# A minibinder at the strand surface of a PPC domain protein

The target is a PPC domain-containing protein from the FCB group of bacteria, and the binder is a 76-residue miniprotein.

Target sequence: MYSYKKIGNRFIVSLKNGTEIVKALQHFCKEMNIRSGIIAGIGSIDEIRLRFFNAKTKQYSSQQFQEQMEIANLMGNISTYNKDIYLHIHITLGRSDYSAIAGHLLSATISGTGEFLVEDFDADMMRYYNSELGVNYYDFE

Starting binder sequence: DEDDPNYVSVEEAVEVALEVLDLMRYDLGANVDKVEATAERDGDSVIVVIEDGDGDTFTEIVHKIPPGYFSTIKKN

Predicted complex (target, then binder):
């Protein structure tokens, strides 16, 4: 699953081989009561699903890849939606031929190790769904 | 064809469609506590219509791009 060390409001988090990143980090944030913050990470994966939103059609597409790739960049933010922890994460992945793919991360499975920095802003930051635009937004009130 | 590596069964497509809706529930404003799905084949693709717990419907088209899946999803 995961191991971590807390350093002030920051956590060094290691995800074990075979762990799904989004579910594990969501669970971690819930257990640590992290309701706002940022996530950055690197590692290796062998299964991933990305999505894309077409603003003209309001249609999402998603694609699953099953191949070993390197996480060159993972960046995301932490907020809440209907009291659930919501992670908004984008990722860039390097393939074995060094080409890259990128997108909004739906899920990814660690193959080897995943290393993450999580910073807790120690505050509430909520989101809501905007039905006219078909996306969710930060709620700044 | 079932021997075709690009073949996706109706059952397999429904599983993918429900997984995608759950993963994207906040992006789509979906209530995934109770869902009902119906599906029909359209060539190499399967069309899955999902009704969520609030009565909203979503249309998902699933096809296989080995070794994985491609889908599109839209709130109706």
């Amino acid at each position: 699953m995961y191991s971590y060390k807390k350093i002030g409001n920051r956590f060094i988090v290691s995800l074990k081989n075979g762990t799904e990143i989004v579910k594990a980090l969501q669970h971690f944030c819930k257990e640590m009561n992290i309701r706002s913050g940022i996530i950055a990470g690197i590692g290796s994966i062998d299964e991933i699903r990305l999505r894309f939103f077409n603003a003209k059609t309001k249609q999402y597409s998603s694609q699953q890849f099953q191949e070993q790739m390197e996480i060159a960049n993972l960046m995301g933010n932490i907020s809440t939606y209907n009291k659930d922890i919501y992670l908004h994460i984008h990722i860039t992945l390097g393939r074995s031929d060094y080409s890259a793919i990128a997108g909004h991360l739906l899920s990814a499975t660690i193959s080897g190790t995943g290393e993450f920095l999580v910073e807790d802003f120690d505050a509430d930051m909520m989101r809501y769904y905007n039905s006219e635009l078909g996306v969710n937004y930060y709620d700044f009130e | 064809d079932e021997d075709d590596p690009n073949y996706v069964s109706v059952e397999e497509a429904v599983e993918v469609a429900l997984e995608v809706l759950d993963l994207m529930r906040y992006d789509l404003g979906a209530n995934v506590d109770k869902v009902e799905a119906t599906a029909e084949r359209d060539g190499d693709s399967v069309i899955v219509v999902i009704e969520d717990g609030d009565g909203d419907t979503f249309t998902e088209i699933v096809h296989k791009i080995p070794p994985g899946y491609f889908s599109t999803i839209k709130k109706n």

The site is made largely of β-strands. The binder's fourth strand pairs with the target's backbone at Tyr60, Ser62 and Gln64, while its first helix lies against the target's Arg49, Arg51, Tyr60, Tyr81, Tyr86 and Leu106.

Every structure and outcome here comes from computation, with nothing measured in an assay. Each round tests mutations on the working design, the best one so far, which is replaced only when a variant improves on it.

## The paired strand and the helix beside it

Round 1 tests S71F, and predicted affinity falls. The binder's Ser71 hydrogen-bonds to the target's Ser62 through both backbone and side chain. With phenylalanine there, the complex cannot be placed reliably. The ring has no hydroxyl to offer and may be too bulky for this spot.

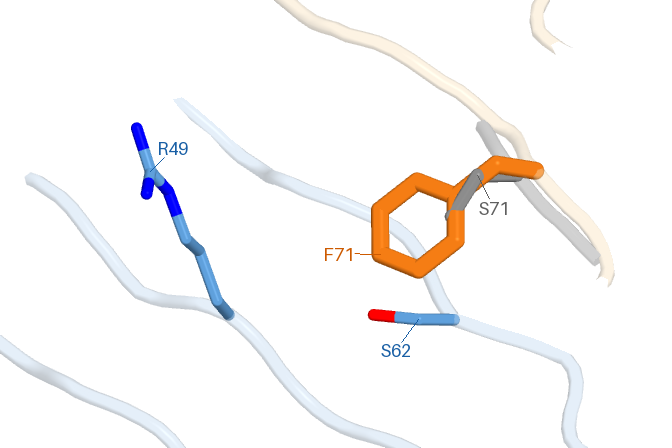
S71F near the target's Arg49 and Ser62, with the old side chain gray, the new one orange and target residues blue. Here and below, any dashes link polar atoms that lie close in one sampled model; the description keeps to bonds found in a majority of the models.

In round 2, K74I makes no real difference to predicted binding. The binder's Lys74 rests against the target's Gln59, whereas isoleucine only grazes Thr57 and Lys58. The lysine contact appears to contribute little.

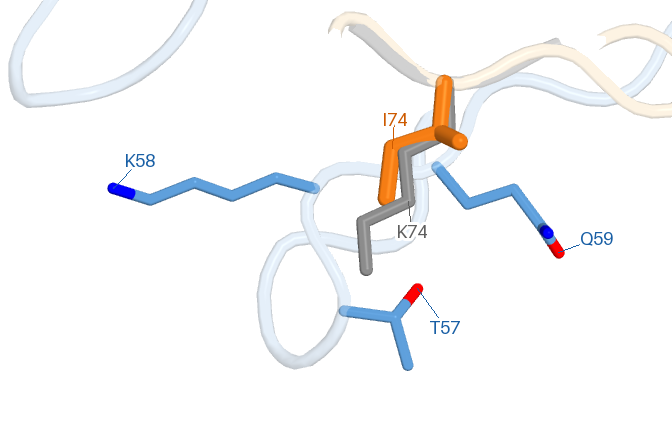
K74I with the target's Thr57, Lys58 and Gln59.

Round 3 combines Y26W and I73K, which are predicted to be severely detrimental to binding. The binder's Tyr26 lies against the target's Tyr81, Asp84 and Tyr86 and hydrogen-bonds to Asp84 and Asn136. The binder's Ile73 pairs with the backbone of the target's Tyr60 and leans on that residue. The variant has no dependable docked structure. A larger ring could crowd the first site, or a charge could disturb the second, but the effects cannot be separated.

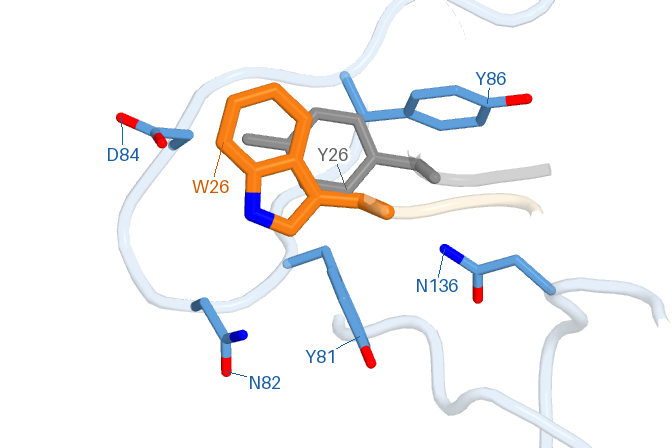
Y26W among the target's Tyr81, Asp84, Tyr86 and Asn136.

Round 4 tries I73M, which leaves the modelled interface about as strong as before. Methionine keeps the backbone pairing with the target's Tyr60 but gives up the side-chain contact, while the binder's Leu23 picks up the target's Ser107. Isoleucine's particular shape seems unnecessary here.

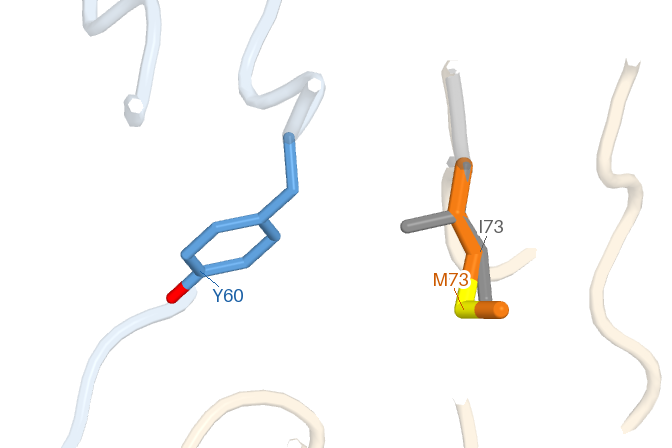
I73M beside the target's Tyr60.

## Where the helix meets the target's tyrosines

With L28F in round 5, predicted binding holds steady. Like leucine, phenylalanine sits against the target's Tyr60, and it adds a backbone hydrogen bond to Tyr129. However, the binder's Asp27 loses hold of the target's Tyr60, and its Lys74 leaves Gln59. Gains and losses may cancel.

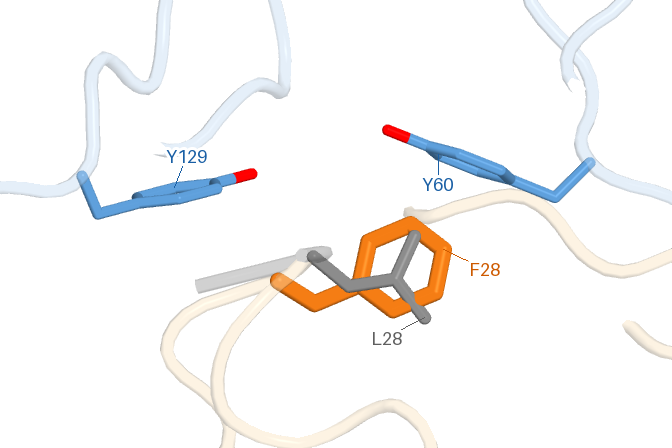
L28F with the target's Tyr60 and Tyr129.

In round 6, the Y26V variant is computed to bind as well as the working design. Valine still touches the target's Tyr81 and Tyr86, but the hydrogen bonds to Asp84 and Asn136 disappear, as does the backbone bond from the binder's Asp27 to the target's Tyr60. Those polar contacts may be worth little, perhaps because water can replace them.

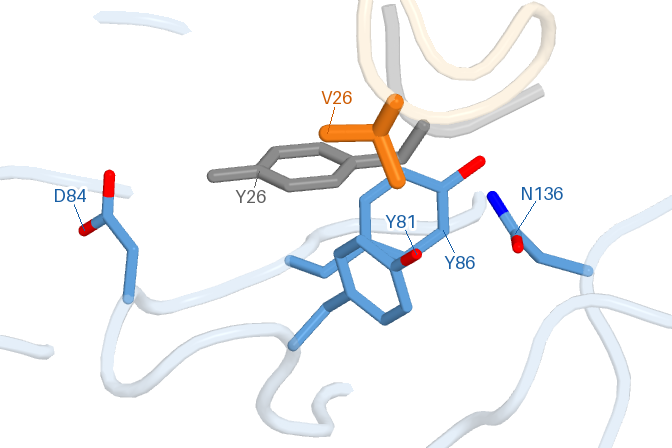
Y26V near the target's Tyr81, Asp84 and Tyr86.

Round 7 tests Y26A, and predicted affinity is unaltered. Even a methyl group reaches the target's Tyr81 and Tyr86, while the binder's Asp27 trades its Tyr60 contacts for closer contact with Tyr86. Position 26 apparently needs no ring, despite how well connected the tyrosine looks. The working design is still the starting sequence.

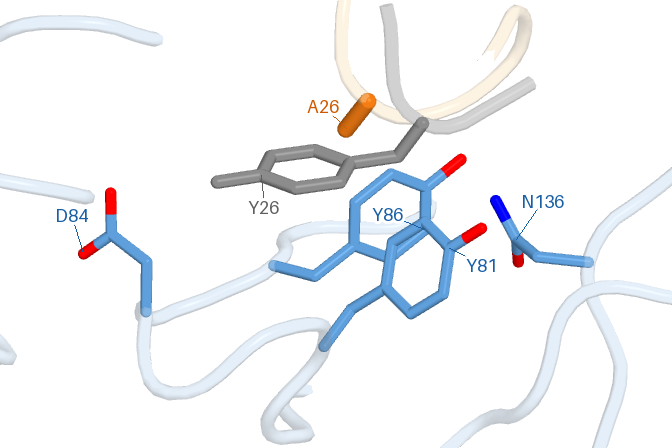
Y26A near the target's Tyr81, Asp84 and Tyr86.

## The strand and the loop leading into it

In round 8, S71T improves predicted binding and enters the working design. Threonine preserves serine's backbone and side-chain hydrogen bonds to the target's Ser62, and the binder's Tyr69 gains a backbone bond to Gln63. Threonine's branched side chain favors strand geometry, so it may steady the pairing while keeping a small hydroxyl in place.

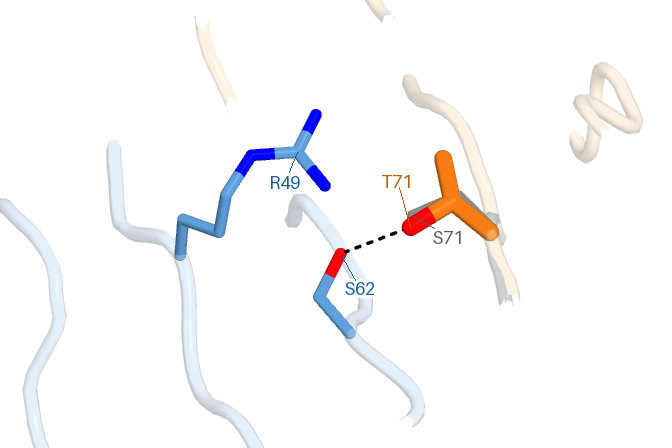
S71T with the target's Arg49 and Ser62.

Round 9 brings V35L and P67N, together predicted to benefit binding, and both are kept. Neither residue at binder position 35 makes lasting contact with the target. Pro67 merely rests on the target's Gln66, whereas Asn67 forms a backbone-to-backbone hydrogen bond with it. The binder's Ile65 also meets the target's Gln63, though Tyr69 loses its bond there. Replacing proline frees a backbone NH, a plausible advantage, but an indirect contribution from Leu35 cannot be excluded.

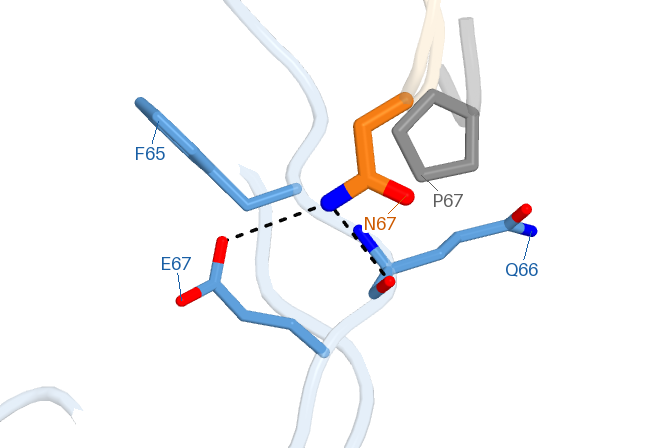
P67N alongside the target's Phe65, Gln66 and Glu67.

In round 10, T72L leaves the modelled interface no stronger or weaker. The side chain's contact shifts from the target's Gln59 to Ser61, apparently an even exchange, and threonine stays.

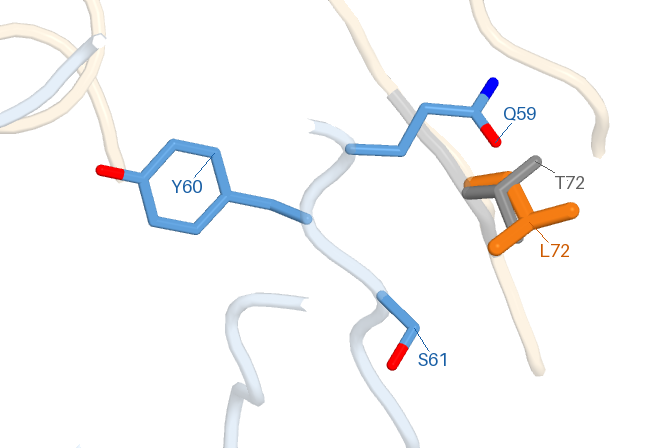
T72L with the target's Gln59, Tyr60 and Ser61.

Round 11 pairs P66N with T72L. Predicted binding improves, and both join the working design. Leu72 again meets the target's Ser61, while binder position 66 has no stable target contact before or after. The binder's Tyr69 gains a backbone bond to the target's Gln64, but Ile65 loses its contact with Gln63 and Asn67 its bond to Gln66. Since T72L alone is neutral, the gain points to P66N, by itself or in concert with leucine. The contacts do not explain it well, though a loop freed of proline may settle more easily.

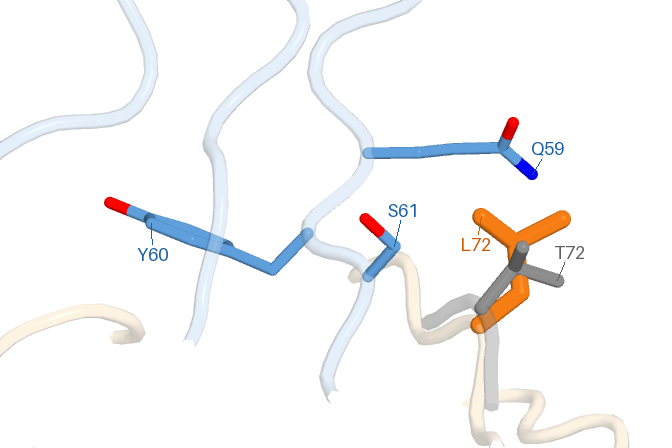
T72L, from the pair with P66N, beside the target's Gln59, Tyr60 and Ser61.

The round 12 variant, T71D with K75Y, behaves as a poorer binder in the prediction. Asp71 keeps the backbone pairing with the target's Ser62 but loses the side-chain hydrogen bond. Tyr75 gives up lysine's faint contact with the target's Tyr129, to which the binder's Leu28 now makes a backbone bond. Aspartate is a poor strand former and lacks the hydroxyl, which makes it a suspect, although either mutation could be responsible.

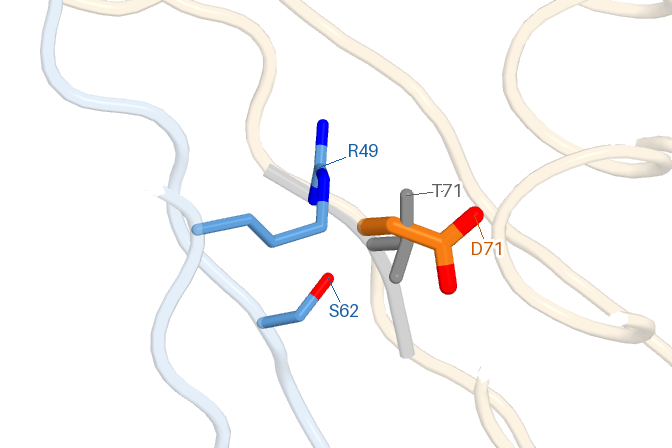
T71D near the target's Arg49 and Ser62.

Round 13 tests I65N, and predicted affinity rises, so the mutation is carried forward. Isoleucine, on the binder's third strand, only brushes the target's Gln63, whereas asparagine hydrogen-bonds to it. The binder's Asn67 also settles against the target's Phe65. A short amide seems a natural partner for glutamine, since both can donate and accept hydrogen bonds.

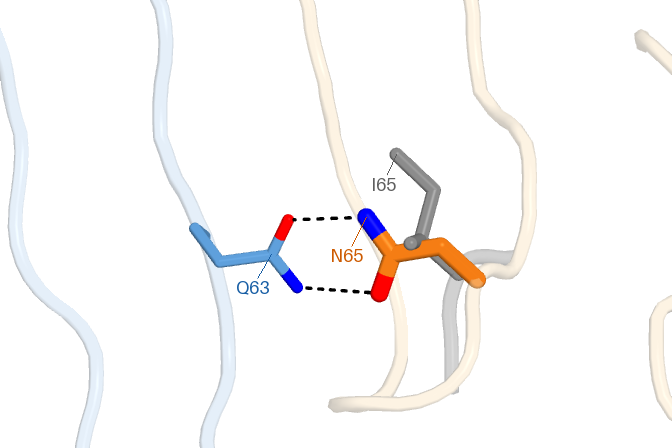
I65N facing the target's Gln63.

In round 14, T71S with L72I doesn't move predicted binding, and neither is adopted. Serine retains threonine's hydrogen bonds to the target's Ser62, and isoleucine contacts Gln59 in place of Ser61. Threonine's earlier advantage may depend on its surroundings, or the strand-favoring isoleucine may make up for its loss.

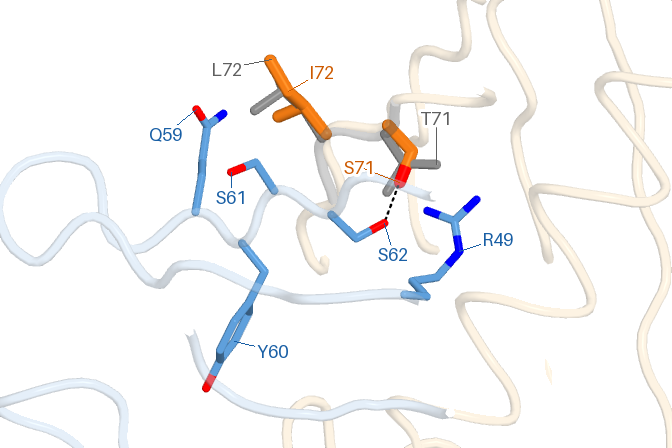
T71S and L72I along the target's Gln59, Ser61 and Ser62, with Arg49 nearby.

## The polar contacts and their hydrophobic neighbors

Round 15 combines D27F and Y69E, which are expected to be strongly detrimental to binding. The binder's Asp27 forms a salt bridge with the target's Arg51, hydrogen-bonds to Tyr86 and touches Tyr60. The binder's Tyr69 makes backbone bonds to the target's Arg49 and Gln64. No trustworthy arrangement emerges for the variant. Phenylalanine can supply neither the charge nor the hydrogen bond of aspartate, an attractive explanation, but Y69E may share the blame.

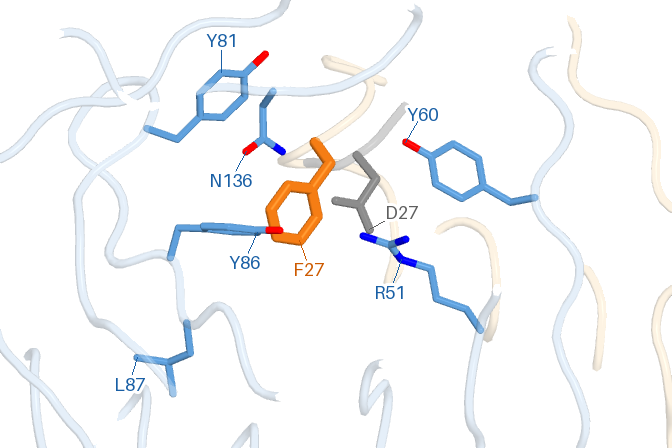
D27F, laid onto the earlier design's pose, among the target's Arg51, Tyr60, Tyr81 and Tyr86.

In round 16, N65F weakens the modelled interface. Phenylalanine reaches the target's Gln63 with a backbone hydrogen bond in place of asparagine's bond. The binder's Asn67 also loses the target's Phe65, and Lys74 loses Gln59. The ring seems a poor substitute for the amide.

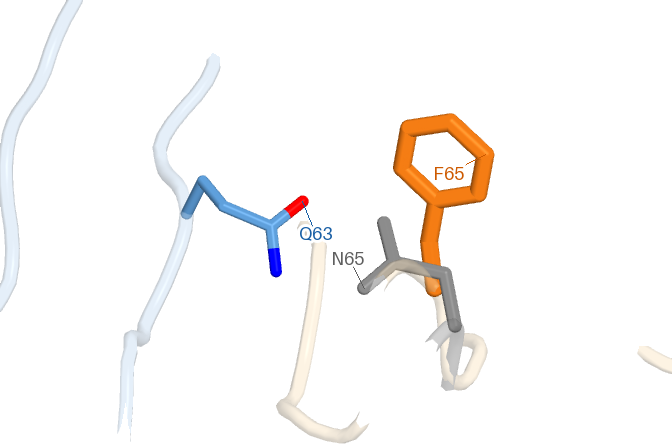
N65F beside the target's Gln63.

With N65Y in round 17, predicted binding deteriorates. Tyrosine only skims the target's Gln63, and the binder's Asn67 again parts from Phe65. Its hydroxyl is probably held too far out to stand in for the amide. The results with isoleucine and both aromatics suggest that position 65 prefers a compact polar group.

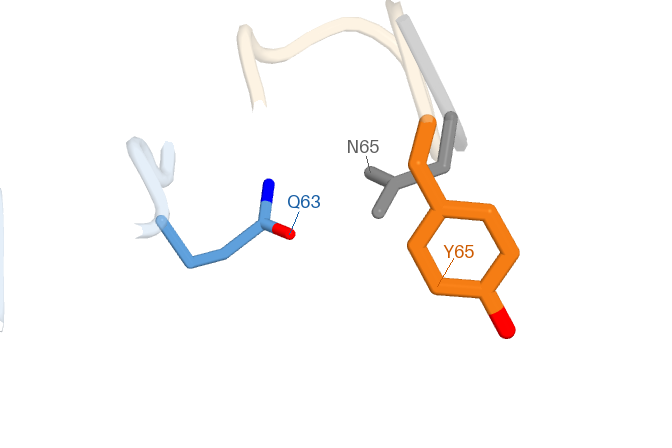
N65Y beside the target's Gln63.

In round 18, the F70G variant is computed to be equivalent to the working design. The binder's Phe70 lies across the target's Ser61 and Gln63, whereas glycine makes only glancing contact with Arg49, Ser62 and Gln63. The binder's Leu72 loses Ser61 as well. Covering these polar residues with a ring apparently adds little, and this stretch may rely mainly on its backbone.

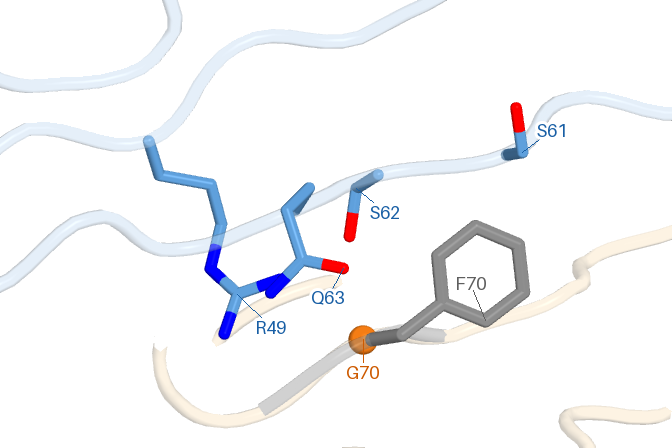
F70G with the target's Arg49, Ser61, Ser62 and Gln63.

Round 19 tests V20L with L28A, and predicted affinity is reduced. Binder position 20 shifts from the target's Arg49 to Ser62, while Ala28 loses leucine's contact with Tyr60 and scarcely reaches Tyr129. The binder also loses the Leu23 contact with the target's Leu106, the Tyr69 bond to Arg49 and the Thr71 side-chain bond to Ser62. Added bulk at one position and lost bulk at the other may unseat the helix, though neither mutation is tested alone.

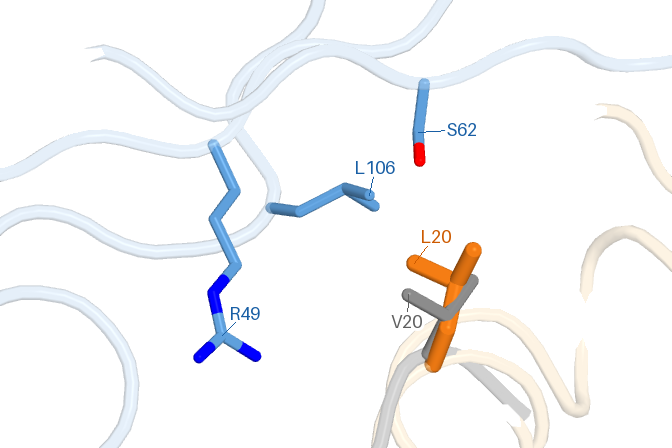
V20L near the target's Arg49, Ser62 and Leu106.

## The assembled interface

The best design overall is the one reached in round 13, carrying V35L, I65N, P66N, P67N, S71T and T72L. It is predicted to bind far better than the starting design, with a confidently modelled interface.

Final binder sequence: DEDDPNYVSVEEAVEVALEVLDLMRYDLGANVDKLEATAERDGDSVIVVIEDGDGDTFTEIVHKNNNGYFTLIKKN

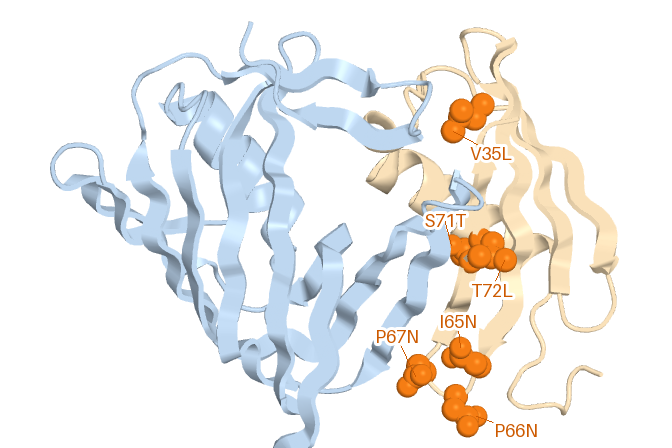
The whole final complex, with the target pale blue, the binder pale orange and side chains that differ from the start as orange spheres.

## What this target wants from a binder

The predictions favor a strand whose backbone, at binder positions 69, 71 and 73, pairs with the target's Gln64, Ser62 and Tyr60. Position 71 does best with a small hydroxyl side chain, threonine or serine. Ahead of the strand, they favor asparagine at 65 to bond with the target's Gln63, and a loop without proline at 66 and 67. In the final model, the binder's Asn67 reaches the target's Phe65, Gln66 and Arg95.

On the helix, the favored design keeps Asp27 against the target's Arg51 and Tyr86, Val20 against Arg49, and hydrophobic residues at 23, 24 and 28 over Leu106 and Tyr60. The support here comes mostly from modelled contacts and paired mutations, so individual roles are less certain. Binder positions 26, 70, 72 and 74 are forgiving of the single substitutions tried, and 73 accepts methionine.

The predictions argue against aromatic rings at 65 and phenylalanine at 71. They also disfavor the pairs T71D with K75Y and V20L with L28A, and most strongly Y26W with I73K and D27F with Y69E.